# Minibinder mutations against ribosome-binding factor A

The target is ribosome-binding factor A from Thermotoga maritima.

Target sequence: MNPAYRKAMLESEIQKLLMEALQQLRDPRLKKDFVTFSRVELSKDKRYADVYVSFLGTPEERKETVEILNRAKGFFRTFIAKNLRLYVAPEIRFYEDKGIEASVKVHQLLVQLGYDPLKDKEKKEEDKEEE

Starting binder sequence: QYDLIEILKNPDGLDDDALEYAEWQLAALLIQLLNYVRDNPGDEAVKAEAAEGLRAIKAAVKKIRLRNKRVDKLIEMLEEAIAQ

The predicted pose of the binder on its target:
């Protein structure tokens, strides 16, 4: 792996490994079908990986799920270290993904691919979507 | 490694890794929309926004031919939540 490659490629690999590790974690409070790691942000010095968690549940359950994941951060760190063969794996920190900004952003991106009945009726900003 | 928009632009010949990534992204969006609707019971503007997102997600699932039980279940749950 070329160390000059972008932080984004490493973030993507960490995200994949975190999802795999989640499938192996045995905690009955974690309904795996209801948990997704939606984004990983690696710090500039690569010492920390901030992981944004989408969990289907009440506000209190979402907060509790993040706390459970943070108590298990050592399991996730060890899994990443073994699979990336890193000399020093980043410390994992889990945060709740608040969701509203992400859903609006993804709606906007899907509209740019030509799906959106409301955008079609609003006569999409045609020139601005020519990429 | 993967971007959902890029996957949607080139839906033919997707490998298993691309489909797995798409499943994760679509599941996260479905979960976020479900939470949005359930956190705001009785709010018709919230339901309308979620319905719009759901239609986009269903179109994406169809376009990439995603066959995934978790995504299907989340779609069903969101449909029910919007219909309430």
């Amino acid at each position: 792996m070329n160390p000059a490659y972008r932080k984004a490629m490493l973030e993507s690999e960490i995200q994949k490994l975190l999802m795999e590790a989640l499938q192996q974690l045995r905690d009955p409070r974690l309904k795996k079908d209801f948990v997704t790691f939606s984004r990983v942000e690696l710090s500039k010095d690569k010492r920390y990986a901030d992981v944004y968690v989408s969990f289907l549940g009440t506000p209190e359950e979402r907060k509790e799920t993040v706390e459970i994941l943070n108590r298990a951060k050592g399991f996730f760190r060890t899994f990443i270290a073994k699979n990336l063969r890193l000399y020093v794996a980043p410390e994992i920190r889990f945060y709740e993904d608040k969701g509203i900004e992400a859903s609006v952003k993804v709606h906007q991106l899907l509209v740019q691919l030509g799906y959106d009945p409301l955008k079609d009726k609003e006569k999409k900003e045609e020139d601005k979507e020519e990429e | 490694q993967y971007d959902l928009i890029e996957i949607l632009k080139n839906p033919d010949g997707l490998d298993d890794d691309a489909l797995e990534y798409a499943e994760w992204q679509l599941a996260a969006l479905l979960i976020q929309l479900l939470n949005y609707v359930r956190d705001n019971p009785g709010d018709e503007a919230v339901k309308a926004e979620a319905a719009e997102g759901l239609r986009a997600i269903k179109a994406a699932v169809k376009k990439i031919r995603l066959r995934n039980k978790r995504v299907d279940k989340l779609i069903e749950m969101l449909e029910e939540a919007i219909a309430q």

All structures and binding outcomes here are computed predictions, not measurements.

## I31Q+R70N

Q: Were the binder to carry I31Q+R70N, how would it fare against the starting design?

A: Likely on par. Binder Q31 trades some of isoleucine's packing for hydrogen bonds to target T36, S54 and the F34 backbone. Binder N70 loses arginine's bonds to target D33, V35 and T36. The effects may cancel, and the start remains the working design.

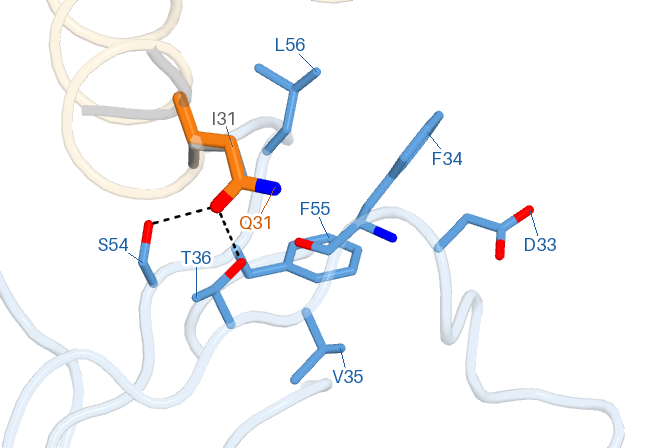
I31Q is shown with the old side chain gray, the new one orange, and target residues including F34, T36 and S54 blue. The close-ups each come from a single predicted structure, whose polar contacts are dashed; the description keeps to bonds found in a majority of the models.

## Q1P+L34I

Q: Is the Q1P+L34I candidate predicted to lose affinity?

A: No, it gains predicted affinity, and both mutations are kept. Binder P1 replaces a backbone hydrogen bond to target S12 with packing against Y5, A8 and M9, a helical patch that plausibly suits its nonpolar ring. Binder I34 meets target L56 as leucine does. Neither mutation is tested alone.

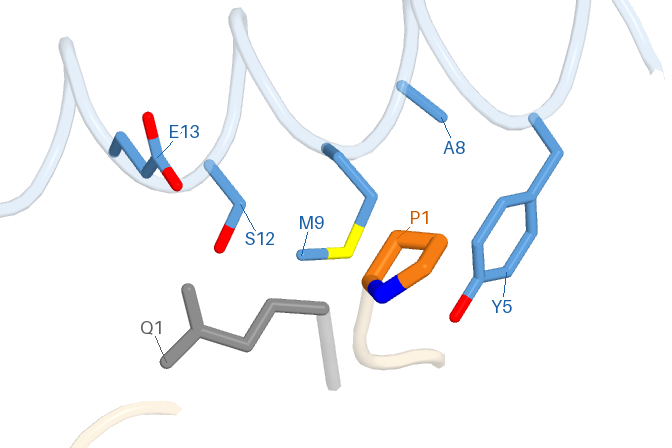
Q1P is shown beside target Y5, A8, M9 and S12.

## E52Y+G53Q+A59Y

Q: Is E52Y+G53Q+A59Y expected to enhance binding?

A: No, it reduces predicted binding and is dropped. On the binder's third helix, Y52 and Q53 gain hydrogen bonds to target H107, while binder Y59 adds packing against target L110. These added contacts do not explain the decline.

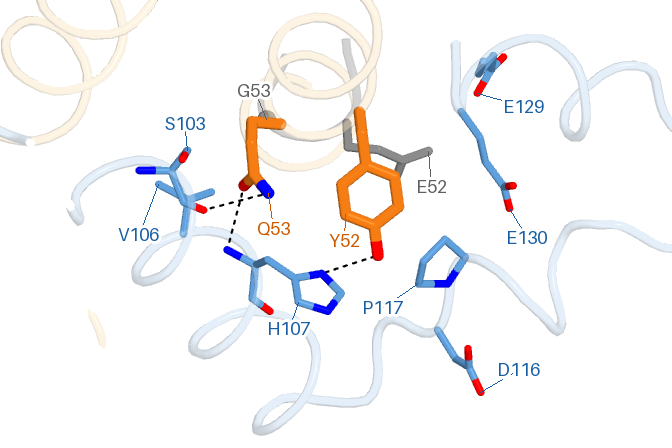
E52Y+G53Q is shown with target S103, H107 and P117.

## L8V+D15S+Q32H+K73R

Q: Would L8V+D15S+Q32H+K73R likely compromise the binder's hold?

A: Unlikely; the predicted hold tightens, and this becomes the working design. Binder V8 gains nonpolar contact with target L109 and L113. Binder H32 gives up hydrogen bonds to target S54 and D97 but rests against A102 as well as G99. Binder S15 and R73 make no lasting contact here, so the added packing is a plausible cause.

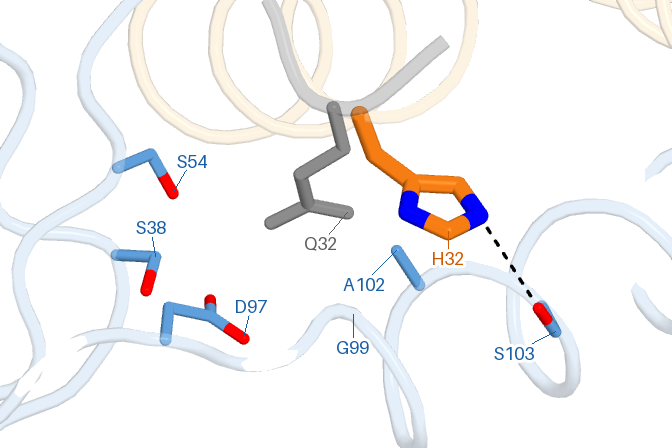
Q32H is shown among target S54, D97, G99 and A102.

## D39E+E52K+R55K

Q: With D39E+E52K+R55K, how would the binder compare with the working design?

A: Likely better, and all three mutations carry forward. The longer binder E39 keeps the salt bridge to target R62 and also reaches P59. E52K removes a negative charge near target D120, perhaps easing repulsion, while R55K exchanges a salt bridge to target D120 for packing against Y115. Binder H32 also gains a hydrogen bond to target S54.

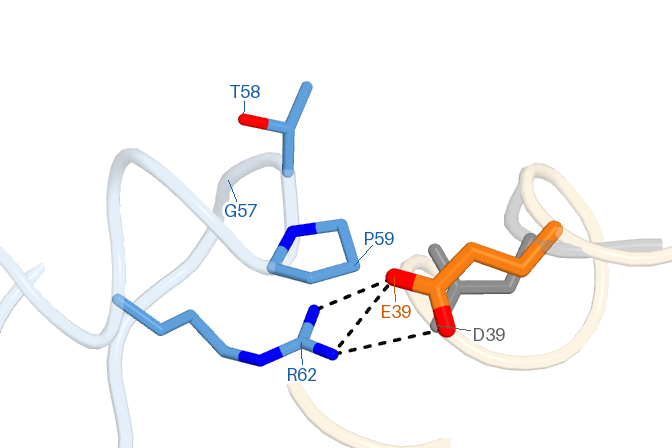
D39E is shown next to target P59 and R62.

## G13N+W24F+E39D

Q: Does the G13N+W24F+E39D candidate lose predicted affinity?

A: Yes, predicted affinity falls, so it is set aside. Binder F24 retains target M19 but loses tryptophan's contacts with Q15 and K16. Binder D39 still pairs with target R62 but misses P59, and binder loop position 13 stays out of the interface. Reduced packing may account for the loss.

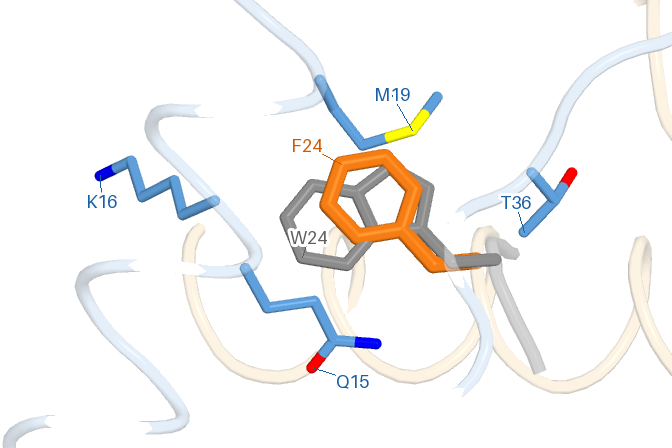
W24F is shown with target Q15, K16 and M19.

## I5V+H32N+E39D+K52E

Q: Does I5V+H32N+E39D+K52E enhance modelled binding?

A: No, modelled binding weakens, and the working design stands. Binder N32 hydrogen-bonds to target S54 and D97 but packs less widely than histidine. Binder D39 loses target P59, binder V5 shifts from target Q108 to Q112, and binder E52 only grazes the target. Undoing mutations from an earlier favorable set may contribute.

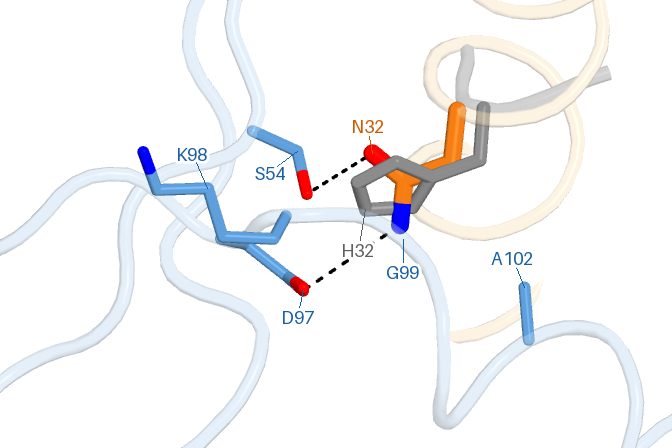
H32N is shown near target S54, D97 and G99.

## L4Y+D17Y+N35G

Q: Would L4Y+D17Y+N35G likely loosen the binder's hold?

A: Yes, the predicted hold is far weaker, and the candidate is discarded. It cannot be placed reliably on the target, so its contacts are unknown. The mutations replace the binder side chains that meet target L109, K16 and L56, respectively. Glycine also cannot make asparagine's side-chain hydrogen bonds and may destabilize the binder's second helix.

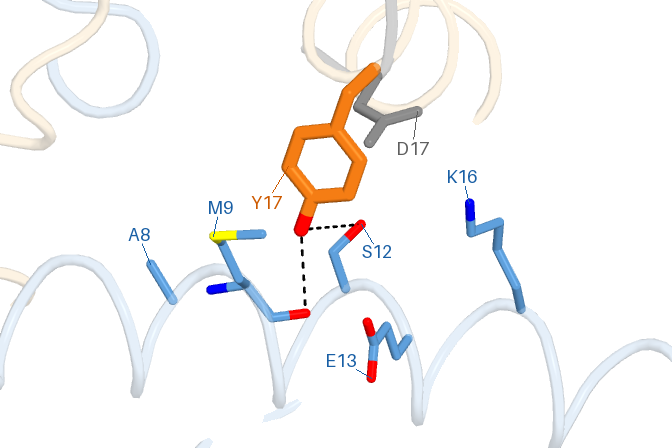
D17Y is shown with target S12, E13 and K16, with the old binder overlaid on the new pose.

## W24Q+Q25E+A60R

Q: How would a binder carrying W24Q+Q25E+A60R fare?

A: Likely worse than the working design, which stays. Binder Q24 hydrogen-bonds to target T36 but no longer covers Q15 and K16. Binder E25 forms a salt bridge with target K105 while losing the S38 backbone bond, and binder R60 bonds to target Q112. The new polar contacts may not repay the lost aromatic packing.

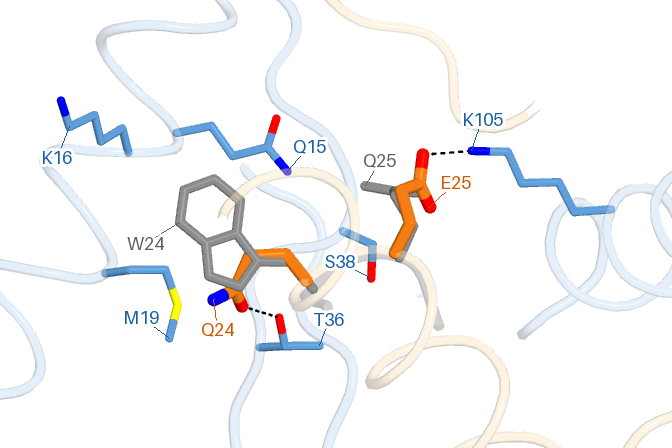
W24Q+Q25E is shown with target M19, T36, S38 and K105.

## K9L+Q25L

Q: Is the K9L+Q25L candidate expected to lose affinity?

A: No, predicted affinity is preserved, though neither mutation is adopted. Binder L9 lies against target Q112 much as lysine does. Binder L25 loses the hydrogen bonds to target S38 and K105. They may be dispensable, or a new salt bridge from binder D3 to target K105 may compensate.

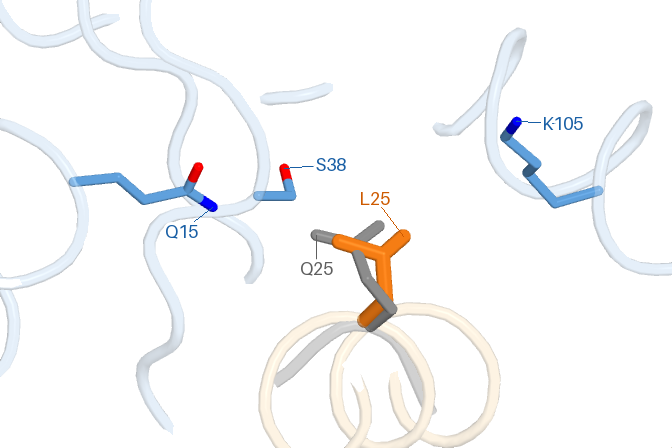
Q25L is shown beside target Q15, S38 and K105.

## P1H+E20Q+Y21F+W24F

Q: Is P1H+E20Q+Y21F+W24F predicted to enhance binding?

A: No, it reduces predicted binding and is not kept. Binder H1 retains target A8 but loses Y5 and M9, and neutral binder Q20 forfeits the salt bridge to target K16. Binder F21 and F24 meet the same residues as before. The lost contacts may matter, although the smaller ring at binder position 24 could also contribute.

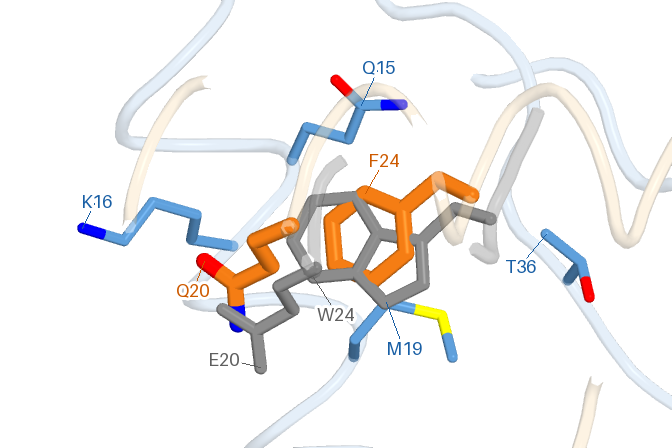
W24F+E20Q is shown with target Q15, K16 and M19.

## L4H+E20Q+Q25V+R73Y

Q: Is L4H+E20Q+Q25V+R73Y likely to compromise the hold?

A: Yes, the predicted hold is much weaker, so the working design remains. The binder shifts, and its position 4 leaves target L109 for A8 and S12. Binder Q20 and Y73 lack the working design's salt bridges to target K16 and D33, and binder V25 loses the bonds to target S38 and K105. No single cause can be isolated.

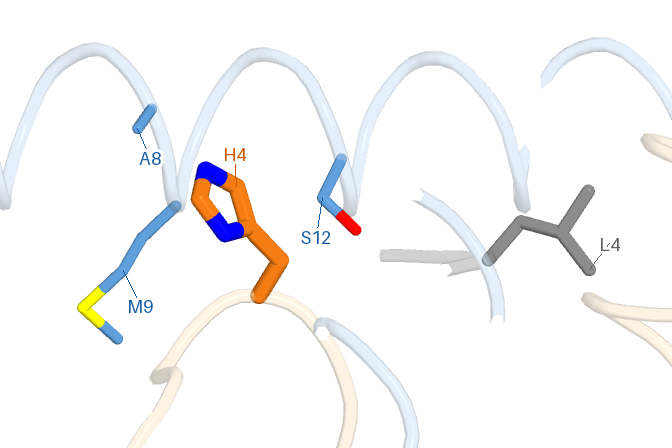
L4H is shown near target A8, M9 and S12, with the old binder superimposed on the new pose.

## K9H+L33Y+E39W+L74F

Q: Were the binder to carry K9H+L33Y+E39W+L74F, how would it fare?

A: Likely on par with the working design, which is retained. Binder W39 loses the salt bridge to target R62 but lies against T58 and P59. Binder Y33 packs against target A102 and V106, binder F74 meets target F34 and L56, and binder H9 bonds to target Q112. Extra packing may offset the missing charge pair.

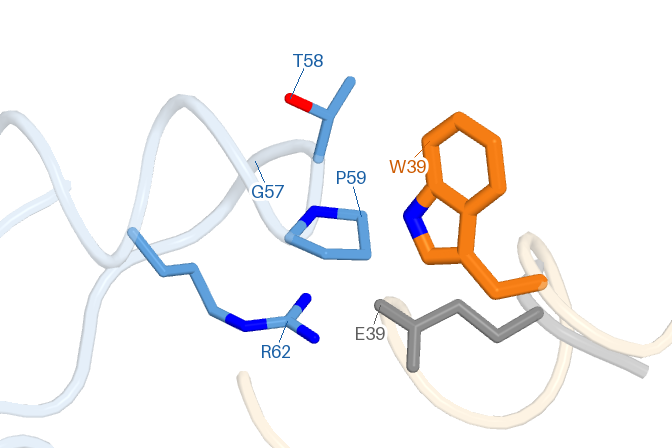
E39W is shown beside target T58, P59 and R62.

## I5A+W24Y+R70Q

Q: Does the I5A+W24Y+R70Q candidate lose computed affinity?

A: No, computed affinity holds, and the working design is unchanged. Binder Y24 keeps an aromatic ring against target Q15 and M19. Binder Q70 loses target T36 but still bonds to the D33 and V35 backbone, suggesting that a neutral donor can serve. Binder A5 trades target Q108 and L109 for Q112.

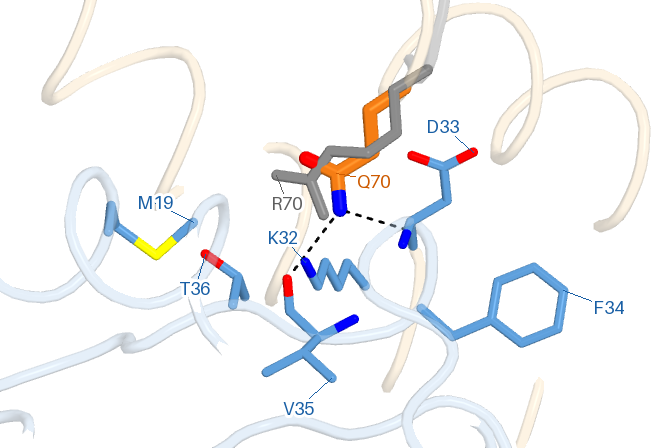
R70Q is shown with target D33, V35 and T36.

## I5N+N35Y

Q: Should I5N+N35Y be expected to enhance binding?

A: No, predicted binding falls sharply, and the pair is dropped. Binder Y35 abandons the hydrogen bonds to the backbone of target F55 and G57, reaching R62, E96 and K98 as the binder moves. Binder N5 puts a polar group against target L109 and L113. Either the ring's bulk or this polarity mismatch could be responsible.

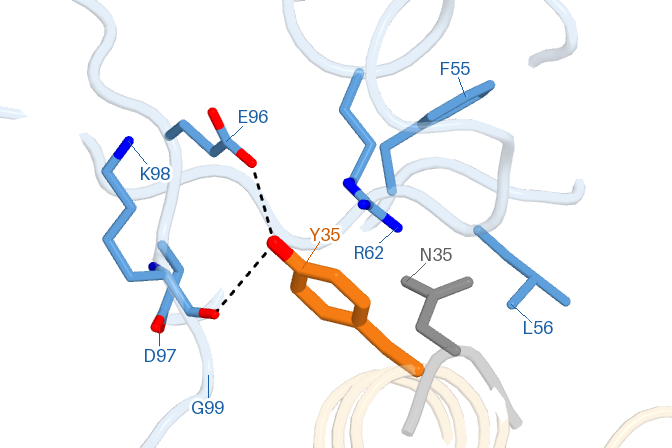
N35Y is shown among target F55, R62, E96 and K98.

## H32Y+R38W

Q: Would H32Y+R38W likely compromise the binder's hold?

A: Yes, though the predicted loss is slight; neither mutation is kept. Binder Y32 retains target G99 and A102 and adds S103, but loses S54 and D97. Binder W38 meets target L56 more fully than arginine does. Tyrosine may fit this partly polar site less well than the smaller histidine.

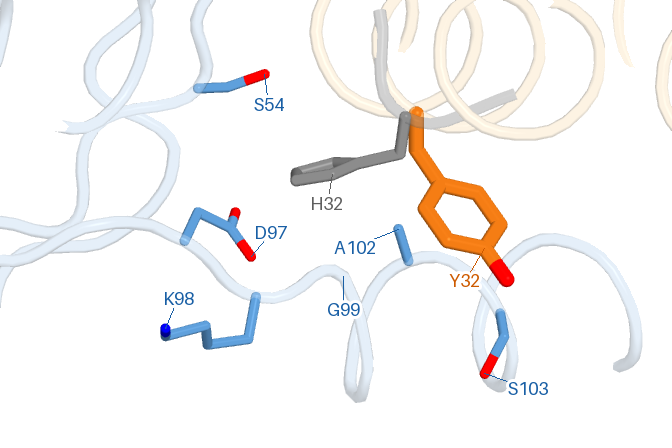
H32Y is shown near target S54, G99, A102 and S103.

## I5V+E20Q

Q: How would the binder fare with I5V+E20Q?

A: Likely level with the working design, which stays. Binder V5 loses target L109 but keeps Q108 and gains a backbone hydrogen bond to Q112. Binder Q20 only brushes target K16, suggesting that glutamate's salt bridge here is not essential.

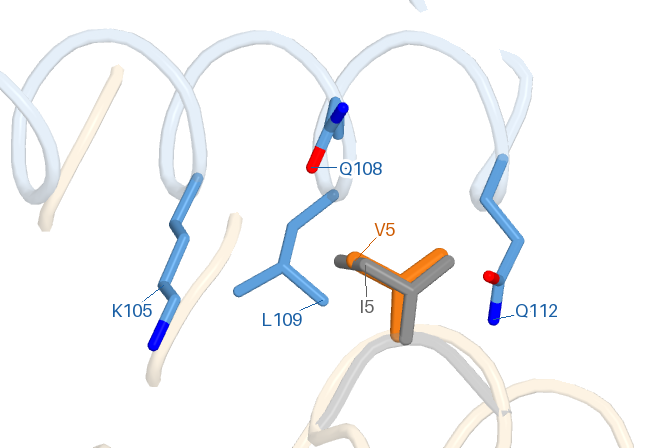
I5V is shown with target Q108, L109 and Q112.

## L29F+K63L

Q: Is the L29F+K63L candidate predicted to lose affinity?

A: No, predicted affinity is about the same, and the pair is not adopted. Binder F29 keeps target A102, K105 and V106 and adds L109, while binder L63 stays peripheral. This target helix appears to accept a larger nonpolar group without clear benefit.

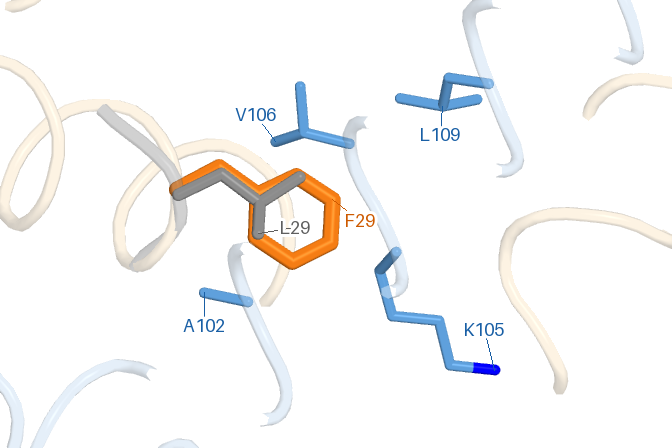
L29F is shown against target A102, K105, V106 and L109.

## The final design and what the target favors

The best design combines Q1P+L34I, L8V+D15S+Q32H+K73R and D39E+E52K+R55K. It is predicted to bind far better than the start, with a confidently modelled interface.

Final sequence: PYDLIEIVKNPDGLSDDALEYAEWQLAALLIHLINYVRENPGDEAVKAEAAKGLKAIKAAVKKIRLRNKRVDRLIEMLEEAIAQ

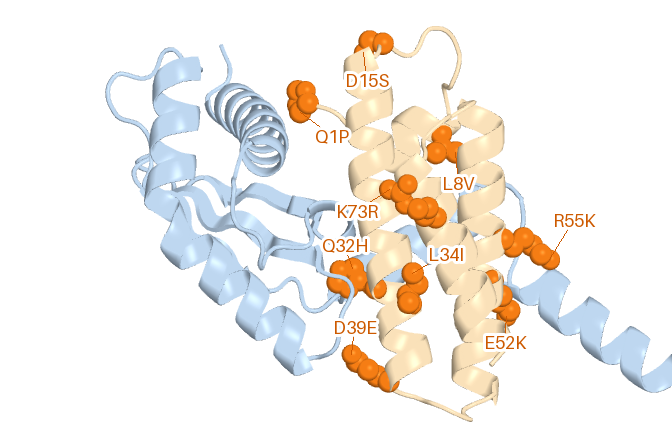
The whole final complex shows the target in pale blue, the binder in pale orange and the mutated side chains as orange spheres.

The binder's second helix carries much of the interface. Because every candidate combines mutations, preferences at single positions are inferences. The predictions favor tryptophan, or perhaps tyrosine, at binder position 24 over target Q15 and M19, a nonpolar binder residue 29 against target V106, and binder H32 between target S54 and A102. They also favor binder N35 bonding to the target backbone around L56, and a binder residue 39, such as glutamate, that reaches target P59.

Around this core, the predictions favor binder P1 against target Y5, A8 and M9, and aliphatic binder residues 4, 5 and 8 around target L109. Binder positions 9, 20, 25 and 70 appear more tolerant, each changing in a candidate that holds level.

The predictions disfavor sets that put phenylalanine or glutamine at binder position 24 or aspartate at 39. Above all, they caution against replacing binder L4 or N35, since each of the largest predicted losses involves at least one of them.